Side chains at the interface of a minibinder with a polyketide cyclase family protein

The surface covered by the binder was a largely hydrophobic patch, built from a helical stretch near the target's C terminus and from neighbouring strands and loops, with arginines along its border. The target was a protein of the polyketide cyclase / dehydrase and lipid transport family, and the binder was a 65-residue miniprotein with two helices. All structures and binding outcomes described here were predicted by computation, and none was measured in an assay.

Target sequence: MTPIVSTFEVARPPHEVYAYLTDPTRFPEWQPDVARVRVEAGRPAGVGSRFATTRRIGRIEHTTTQEVTRSDPPHGWAARGVDGPFRPGATVTVEPIDGGGSRVTVALEFEGSGIGRLLPLEVIGRMAARSAPRSYQNLRRLLERDT

Starting binder sequence: NEEIFKKYRKRMGEILAKIERKMKEIAAMGIDEDERLSLADDAIGDLFSAMMQNLDDYDKDLAAQ

The predicted pose of the binder on its target:
Amino acid sequence: MTPIVSTFEVARPPHEVYAYLTDPTRFPEWQPDVARVRVEAGRPAGVGSRFATTRRIGRIEHTTTQEVTRSDPPHGWAARGVDGPFRPGATVTVEPIDGGGSRVTVALEFEGSGIGRLLPLEVIGRMAARSAPRSYQNLRRLLERDT
Amino acid sequence: NEEIFKKYRKRMGEILAKIERKMKEIAAMGIDEDERLSLADDAIGDLFSAMMQNLDDYDKDLAAQ
Repeated sequence: MTPIVSTFEVARPPHEVYAYLTDPTRFPEWQPDVARVRVEAGRPAGVGSRFATTRRIGRIEHTTTQEVTRSDPPHGWAARGVDGPFRPGATVTVEPIDGGGSRVTVALEFEGSGIGRLLPLEVIGRMAARSAPRSYQNLRRLLERDT
Repeated sequence: NEEIFKKYRKRMGEILAKIERKMKEIAAMGIDEDERLSLADDAIGDLFSAMMQNLDDYDKDLAAQ
């Protein structure tokens, strides 16, 4: 499928933006559809770490496990689904901009594995594309909150 | 094996057609926007649940061969 790519700016330094954006335990704070995240014990931090993300989808919950495949603070991060037929993934890039802010690029990509090849990934992608902007607005608001 | 795949591909198409009809019905309802959004959210959850069930049924039929 074609990745769903979003680019937005945050008026905070790259290291701060990267640290918050790529911490899966903070996903419920800014992604409204994430109910909880559980980090898998006994694995290294960074590349190879795994986390299970439980998302609310209407009245149901669905859990997928991702593994971090890239961790290059404060710039690049990536995670991919590792189990089950439905495998959501994300790639994040954080770049400095003039004035001390950051430009963030998030690419969402979904894969079907095994029997999951029957999944209508383009439809699933359109559903995600409709909800993603609210998450990014929340992220900006939380990071830019300065009182 | 190919017949099983075609069966569940067809059922996936039927699931998608059903959600399309449901979304059109919701859009045409004479209800306020908050109620419409809630019904649409529930329908999306039902869609996802139906897709996962279809995959599970496919997997079970493959294992029975």

In the starting model, the binder's first helix lay along target Leu118, Pro120 and Val123. Its second helix ran from target Arg59 and Met127, past His62 and Phe86, to Ile115. Each mutant was made from the baseline, meaning the best design up to that point, and was compared with it. Substitutions always refer to the binder.

1. The substitution p.Arg9Glu reversed the charge of a first-helix residue that rested against target Leu118. Predicted binding was about the same, and the baseline was kept. Glu9 still touched that leucine, which suggested that the contact used the aliphatic stem of the side chain and depended little on the charge at its tip.

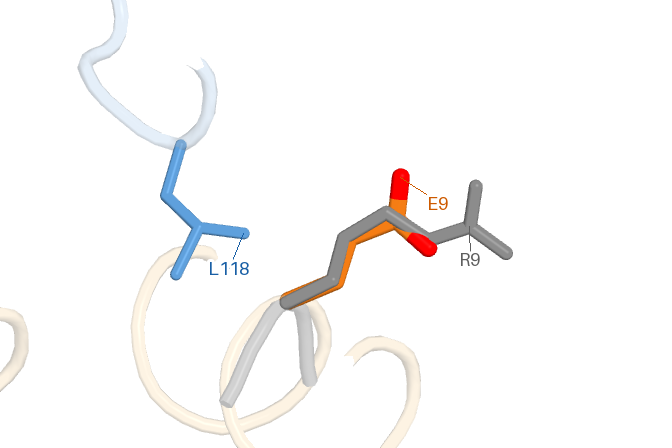
The p.Arg9Glu substitution beside target Leu118, with the old side chain in gray, the new one in orange and target residues in blue. These views use one predicted model apiece and draw its polar contacts as dashes; the text goes by what most predictions agree on, which may be fewer bonds.

2. This mutant combined p.Arg9Leu with p.Tyr58Trp. Arg9 had touched target Leu118, while Tyr58, on the second helix, had covered target Ile115 and Leu118. The result was a far poorer predicted binder, and both changes were dropped. It could not be placed reliably on the target, so there were no new contacts to interpret. The larger indole may have crowded the site, but neither substitution was tested alone.

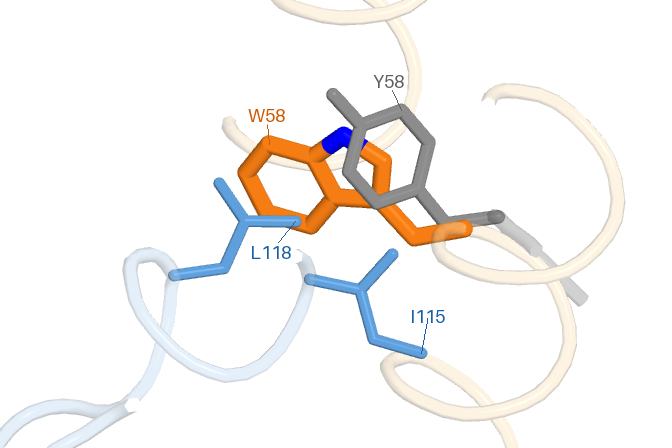
The p.Tyr58Trp substitution near target Ile115 and Leu118, with the mutant laid onto the baseline's pose.

3. With p.Asp59Ile, an acidic residue lying against target Ile115 became a branched hydrophobic one. This made a poorer predicted binder, so Asp59 stayed. Ile59 kept the contact, and binder Tyr8 gained packing and a hydrogen bond to the backbone at target Leu118. However, binder Met12 and Leu55 both lost that leucine, and Leu55 also left target Gly116. These losses may have outweighed the gains.

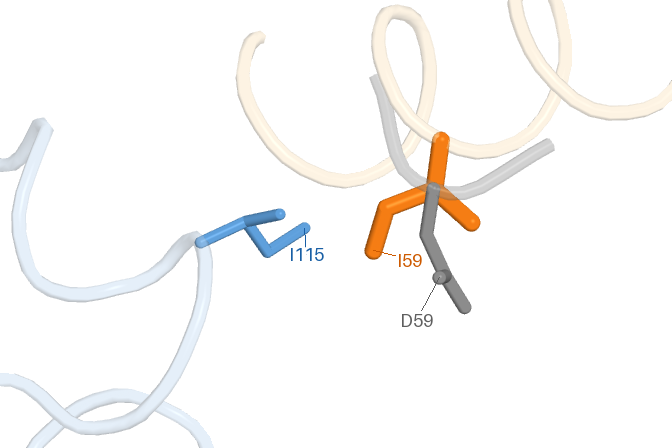
The p.Asp59Ile substitution next to target Ile115.

4. Binder Gly45 only grazed target Ile57, Gly58 and Ile60, and p.Gly45Trp gave it a large aromatic side chain. The mutant was neither a better nor a poorer predicted binder and was not retained. Trp45 met target Ile57 and Met127, and the binder shifted. Its Phe48 gained target Ile124 and Met127, and its Phe5 moved from target Leu118 to Ile115, but its Met12 and Leu16 lost target Pro120 and Val123, respectively. New packing on one helix apparently came at the other's expense.

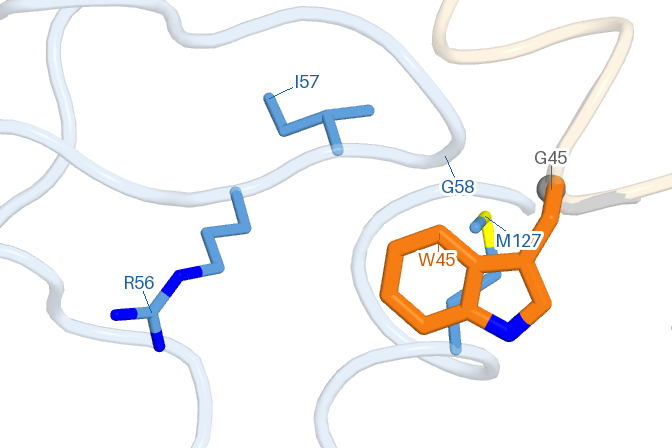
The p.Gly45Trp substitution among target Arg56, Ile57, Gly58 and Met127, with the old binder laid onto the new pose.

5. The substitution p.Ile44Tyr altered a second-helix residue that sat against target Met127. A better predicted binder resulted, and it became the baseline. Tyr44 preserved the methionine contact and also reached target Arg130. Engaging this arginine, which the isoleucine had not done, was the likely source of the gain.

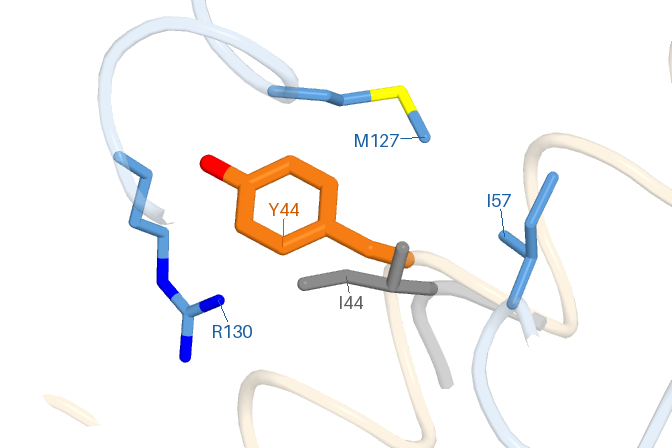
The p.Ile44Tyr substitution with target Ile57, Met127 and Arg130.

6. In p.Met51Gly, a side chain that nestled against target Pro120 and Ile124 was removed. The mutant was a poorer predicted binder and was set aside. Gly51 merely brushed target Leu119, although binder Met52 picked up target Pro85. Methionine had probably filled a hydrophobic space that glycine left empty, and glycine also tends to destabilize helices.

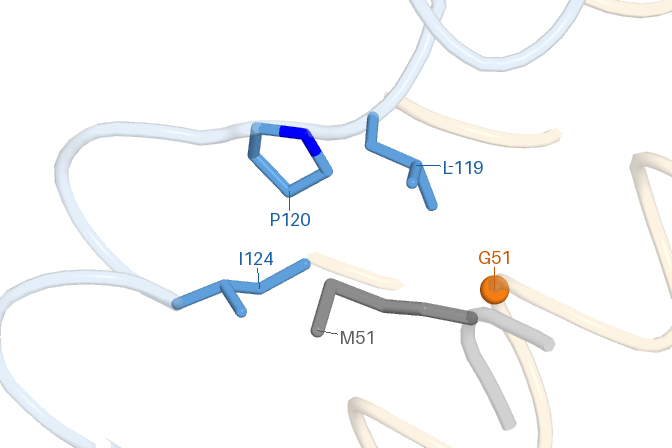
The p.Met51Gly substitution facing target Leu119, Pro120 and Ile124.

7. At the same position, p.Met51Trp put an indole in place of the methionine that contacted target Pro120 and Ile124. This was a far poorer predicted binder, and Met51 was kept. No dependable bound arrangement emerged. Taken with the glycine mutant, the result suggested a space of limited size, suited to a flexible, medium-sized side chain.

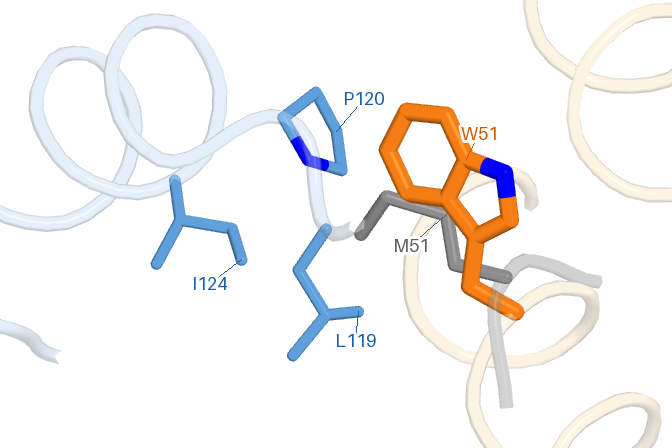
The p.Met51Trp substitution with target Leu119, Pro120 and Ile124.

8. Near the binder's C terminus, p.Leu62Val shortened a residue in only marginal contact with target Ile115. Predicted binding hardly changed, and the baseline stood. Val62 had no persistent partner on the target, while hydrophobic contacts elsewhere were both gained and lost. The position seemed too peripheral for this small change to matter.

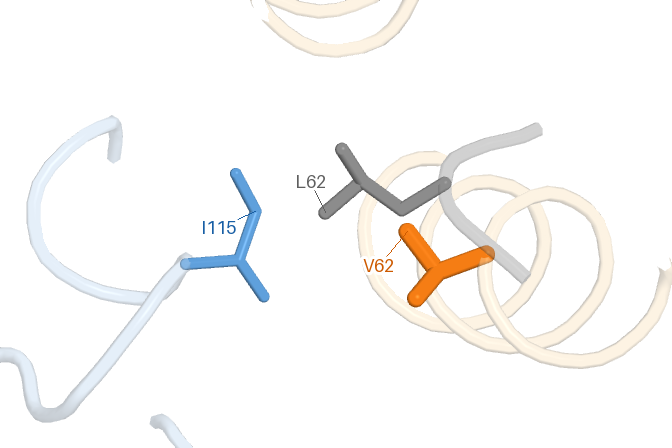
The p.Leu62Val substitution near target Ile115.

9. Binder Leu16 lay against target Pro120 and Val123, and p.Leu16Tyr made it aromatic. The change gave a poorer predicted binder and was discarded. Tyr16 held on to the valine but lost the proline. A branched aliphatic side chain probably fitted this small hydrophobic surface more closely than a long, flat ring did.

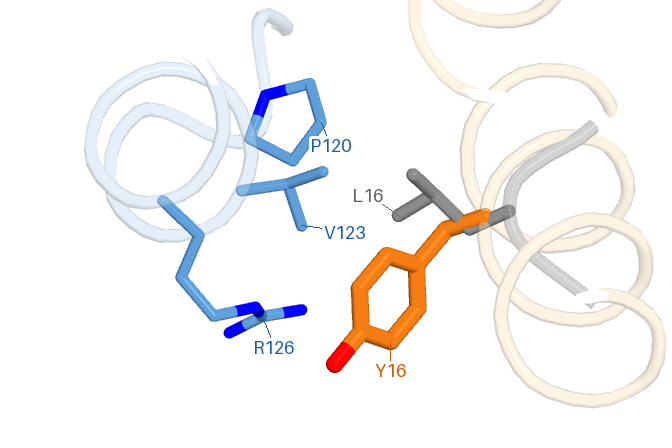
The p.Leu16Tyr substitution beside target Pro120, Val123 and Arg126.

10. The substitution p.Met52Tyr replaced a methionine that leaned on target Leu119. The mutant was a poorer predicted binder, leaving the baseline in place. Tyr52 lay against target His62 and Pro85 and formed a hydrogen bond to the histidine, but it no longer touched Leu119. Binder Arg9 also lost target Leu118. The new interactions apparently did not make up for the lost leucine contacts, perhaps because a hydroxyl must give up water to bond within an interface.

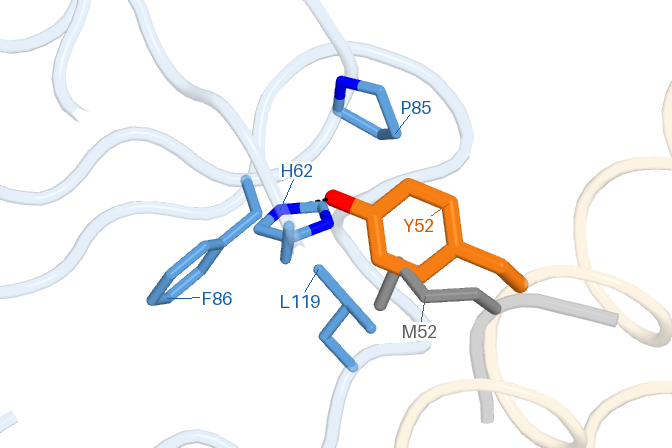
The p.Met52Tyr substitution among target His62, Pro85, Phe86 and Leu119.

11. Here p.Arg9Lys was paired with p.Ser49Pro. Arg9 had rested on target Leu118, and Ser49 had skimmed target Ile60. The pair gave a comparable predicted binder and was not carried forward. Lys9 kept the leucine contact, and Pro49 met target Ile57 and Ile60 in a shifted pose. Among other changes, binder Asp41 formed a salt bridge with target Arg126, while binder Met12 and Leu16 lost target Pro120. Proline usually strains a helix, but gains and losses may have balanced here.

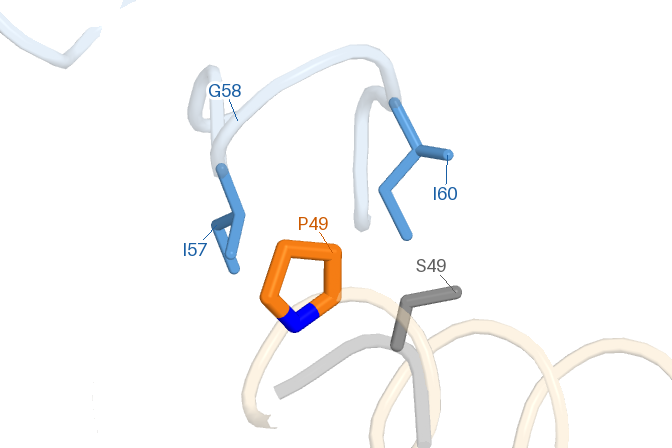
The p.Ser49Pro substitution next to target Ile57, Gly58 and Ile60.

12. Adjacent second-helix residues were changed by p.Asp41Pro and p.Asp42Leu. In the baseline, Asp41 formed a salt bridge with target Arg130, as Asp42 did with target Arg59. A far poorer predicted binder resulted, and both aspartates were retained. Neither replacement kept a stable contact with the target. Lost charge pairing was a plausible cause, as was distortion of the helix by proline, and the effects could not be separated.

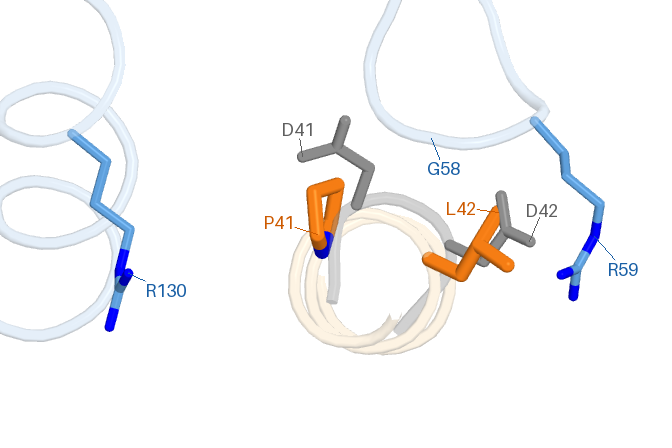
The p.Asp41Pro and p.Asp42Leu substitutions with target Gly58, Arg59 and Arg130.

13. With p.Tyr44Asp, the ring lying against target Met127 and Arg130 gave way to a short acidic side chain. Predicted binding stayed roughly level, so the baseline kept Tyr44. Asp44 still touched the methionine and formed a salt bridge with the arginine, while binder Asp41 lost its own bridge to it. Position 44 could apparently engage this arginine about equally well through packing or through charge.

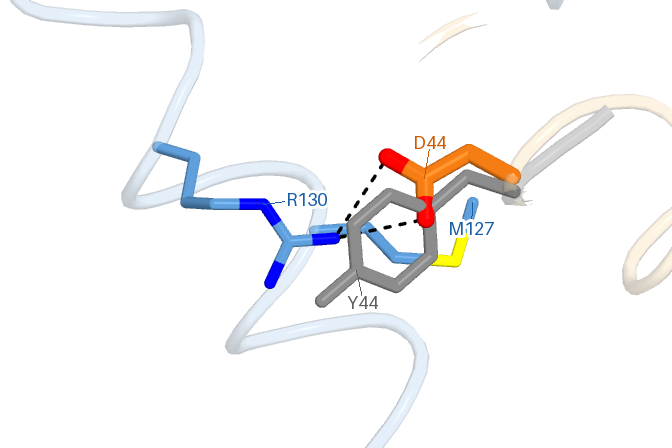
The p.Tyr44Asp substitution beside target Met127 and Arg130.

14. This mutant joined p.Ile19Tyr to p.Tyr44Asp. Ile19, on the first helix, had no consistent target contact, whereas Tyr44 touched target Met127 and Arg130. The combination was a better predicted binder, and both substitutions entered the baseline. Tyr19 reached target Val123 and hydrogen-bonded to Arg130, while Asp44 again touched Met127 and paired with Arg130. Binder Asp41 traded that arginine for a hydrogen bond to the backbone of target Gly58, and binder Met51 gained target Leu119. Since p.Tyr44Asp alone had been neutral, the longer reach of Tyr19 probably supplied the gain, at least alongside Asp44.

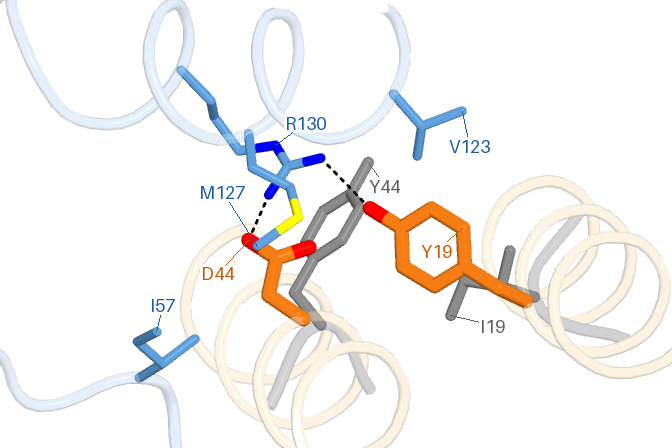
The p.Tyr44Asp and p.Ile19Tyr substitutions with target Ile57, Val123, Met127 and Arg130.

15. The substitutions p.Glu20Leu and p.Leu55Ile were made together. Glu20 had formed a salt bridge with target Arg126, and Leu55 had sat among target Pro85, Ile115, Gly116, Leu118 and Leu119. The mutant was a poorer predicted binder, and neither change was kept. Leu20 scarcely reached the arginine, and Ile55 lost the glycine while keeping its other partners. The missing salt bridge, the altered branching or both could have been responsible.

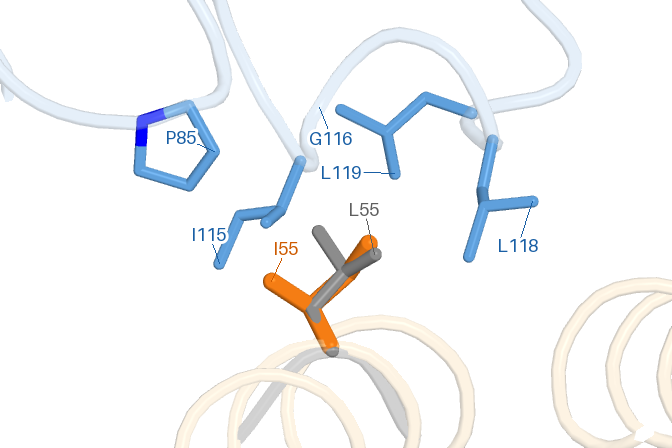
The p.Leu55Ile substitution among target Pro85, Ile115, Gly116, Leu118 and Leu119.

16. Binder Leu37 lay against target Arg130, and p.Leu37Glu made it acidic. The outcome was a similar predicted binder, with no change of baseline. Glu37 instead met target Arg134 and formed a salt bridge with it, while binder Asp41 lost its hydrogen bond to target Gly58. The new pairing seemed to replace existing interactions without adding to them.

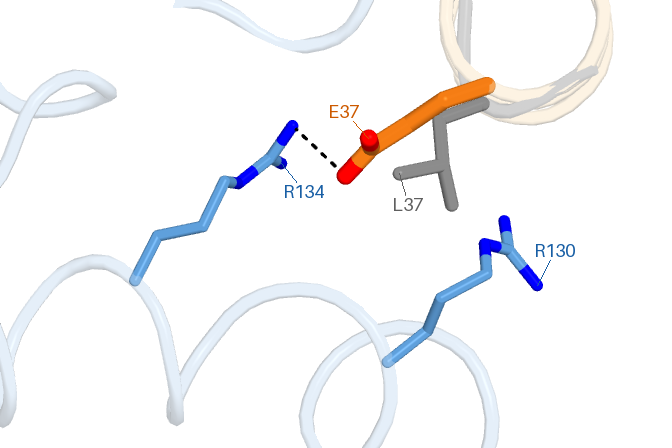
The p.Leu37Glu substitution near target Arg130 and Arg134.

17. In p.Glu33Asp, an acidic residue with no lasting target contact was shortened by one methylene group. Predicted binding was essentially unchanged, and Glu33 stayed. Asp33 likewise remained clear of the target, which probably explained the neutral result. The hydrogen bond from binder Asp41 to target Gly58 disappeared again, suggesting that it contributed little.

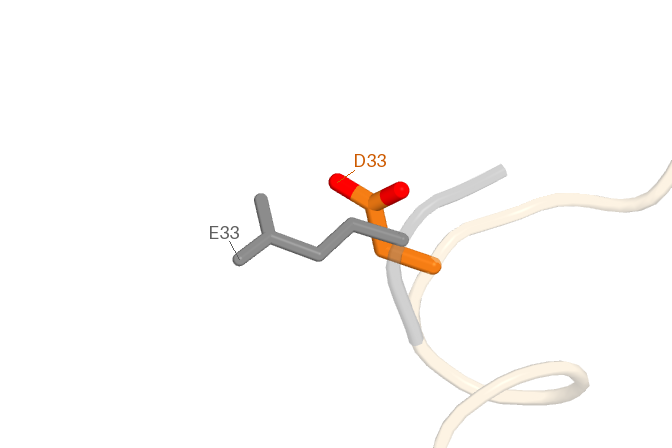
The p.Glu33Asp substitution, with no target residue close enough to be drawn.

18. The substitution p.Leu47Ala trimmed a second-helix residue that made only glancing contact with target Val123 and Met127. This produced a better predicted binder, which became the baseline. Ala47 itself hardly touched the methionine, so its own contacts did not explain the gain. Elsewhere, binder Tyr19 gained target Met127, binder Phe48 exchanged target Ile60 for Ile124, and binder Met51 lost target Leu119. The small, helix-favoring alanine may have let its neighbours settle more closely on the target helix.

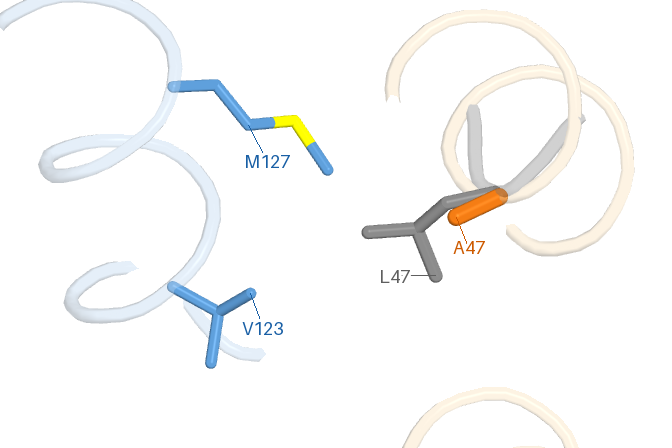
The p.Leu47Ala substitution facing target Val123 and Met127.

19. On the baseline carrying Ala47, p.Leu37Glu again replaced the leucine that rested on target Arg130. The mutant was about as good a predicted binder as the baseline and was not adopted. Glu37 once more lay against target Arg134 and formed a salt bridge with it. At target Arg130, binder Tyr19 lost its hydrogen bond, and binder Ala40 swapped packing for a backbone hydrogen bond. Binder Asp42 added packing against target Arg59. As before, the exchanges appeared to cancel.

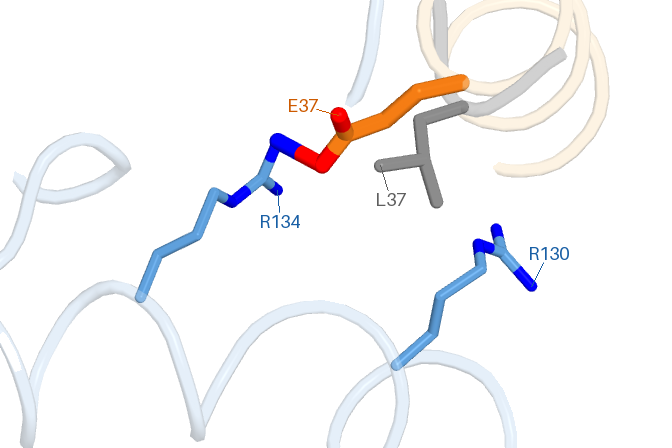
The p.Leu37Glu substitution with target Arg130 and Arg134.

The best design overall was mutant 18, which differed from the start by p.Ile19Tyr, p.Ile44Asp and p.Leu47Ala. It was a far better predicted binder than the starting design, and its interface was modelled with confidence.

Final binder sequence: NEEIFKKYRKRMGEILAKYERKMKEIAAMGIDEDERLSLADDADGDAFSAMMQNLDDYDKDLAAQ

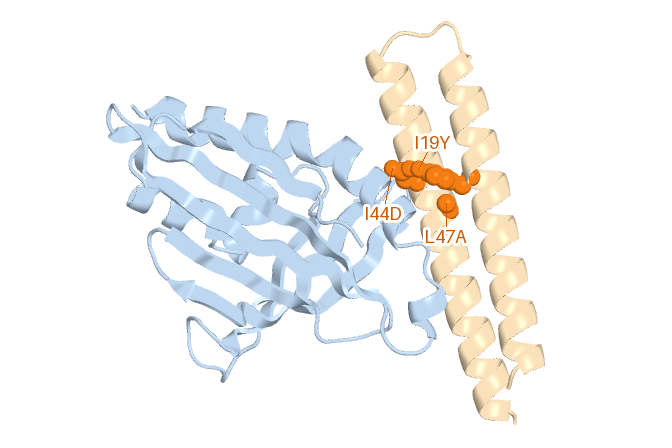
The whole final complex, with the target in pale blue, the binder in pale orange and the side chains that differ from the start as orange spheres.

Against this target, the predictions favored a closely fitted hydrophobic centre. On the binder, that meant leucine at 16 against target Pro120 and Val123, flexible methionine at 51 against target Pro120 and Ile124, and methionine at 52 against target His62 and Leu119. Binder Phe48, which was never varied, spanned target Ile57, His62, Phe86 and Ile124. Binder Phe5, Met12, Leu55 and Tyr58 covered the region around target Ile115 and Leu118, and a small side chain was preferred at binder position 47.

At the border, the predictions favored partners for the target's arginines. Target Arg130 was well served by tyrosine at binder position 19 together with aspartate at 44, a position where tyrosine had also outperformed isoleucine. Binder Glu20 and Asp42 paired with target Arg126 and Arg59 and seemed worth preserving, although each was changed only in a double mutant. Binder positions 33, 37, 45 and 62 tolerated the substitutions tried without benefit, as position 9 did with glutamate.

The predictions argued against glycine or tryptophan at binder position 51, tyrosine at 16 or 52, and isoleucine at 59. They also disfavored the paired changes that removed acidic partners of the arginines, and the combination of Leu9 with Trp58. A new contact was seldom predicted to help when it came at the cost of the binder's packing on target Leu118 or Pro120.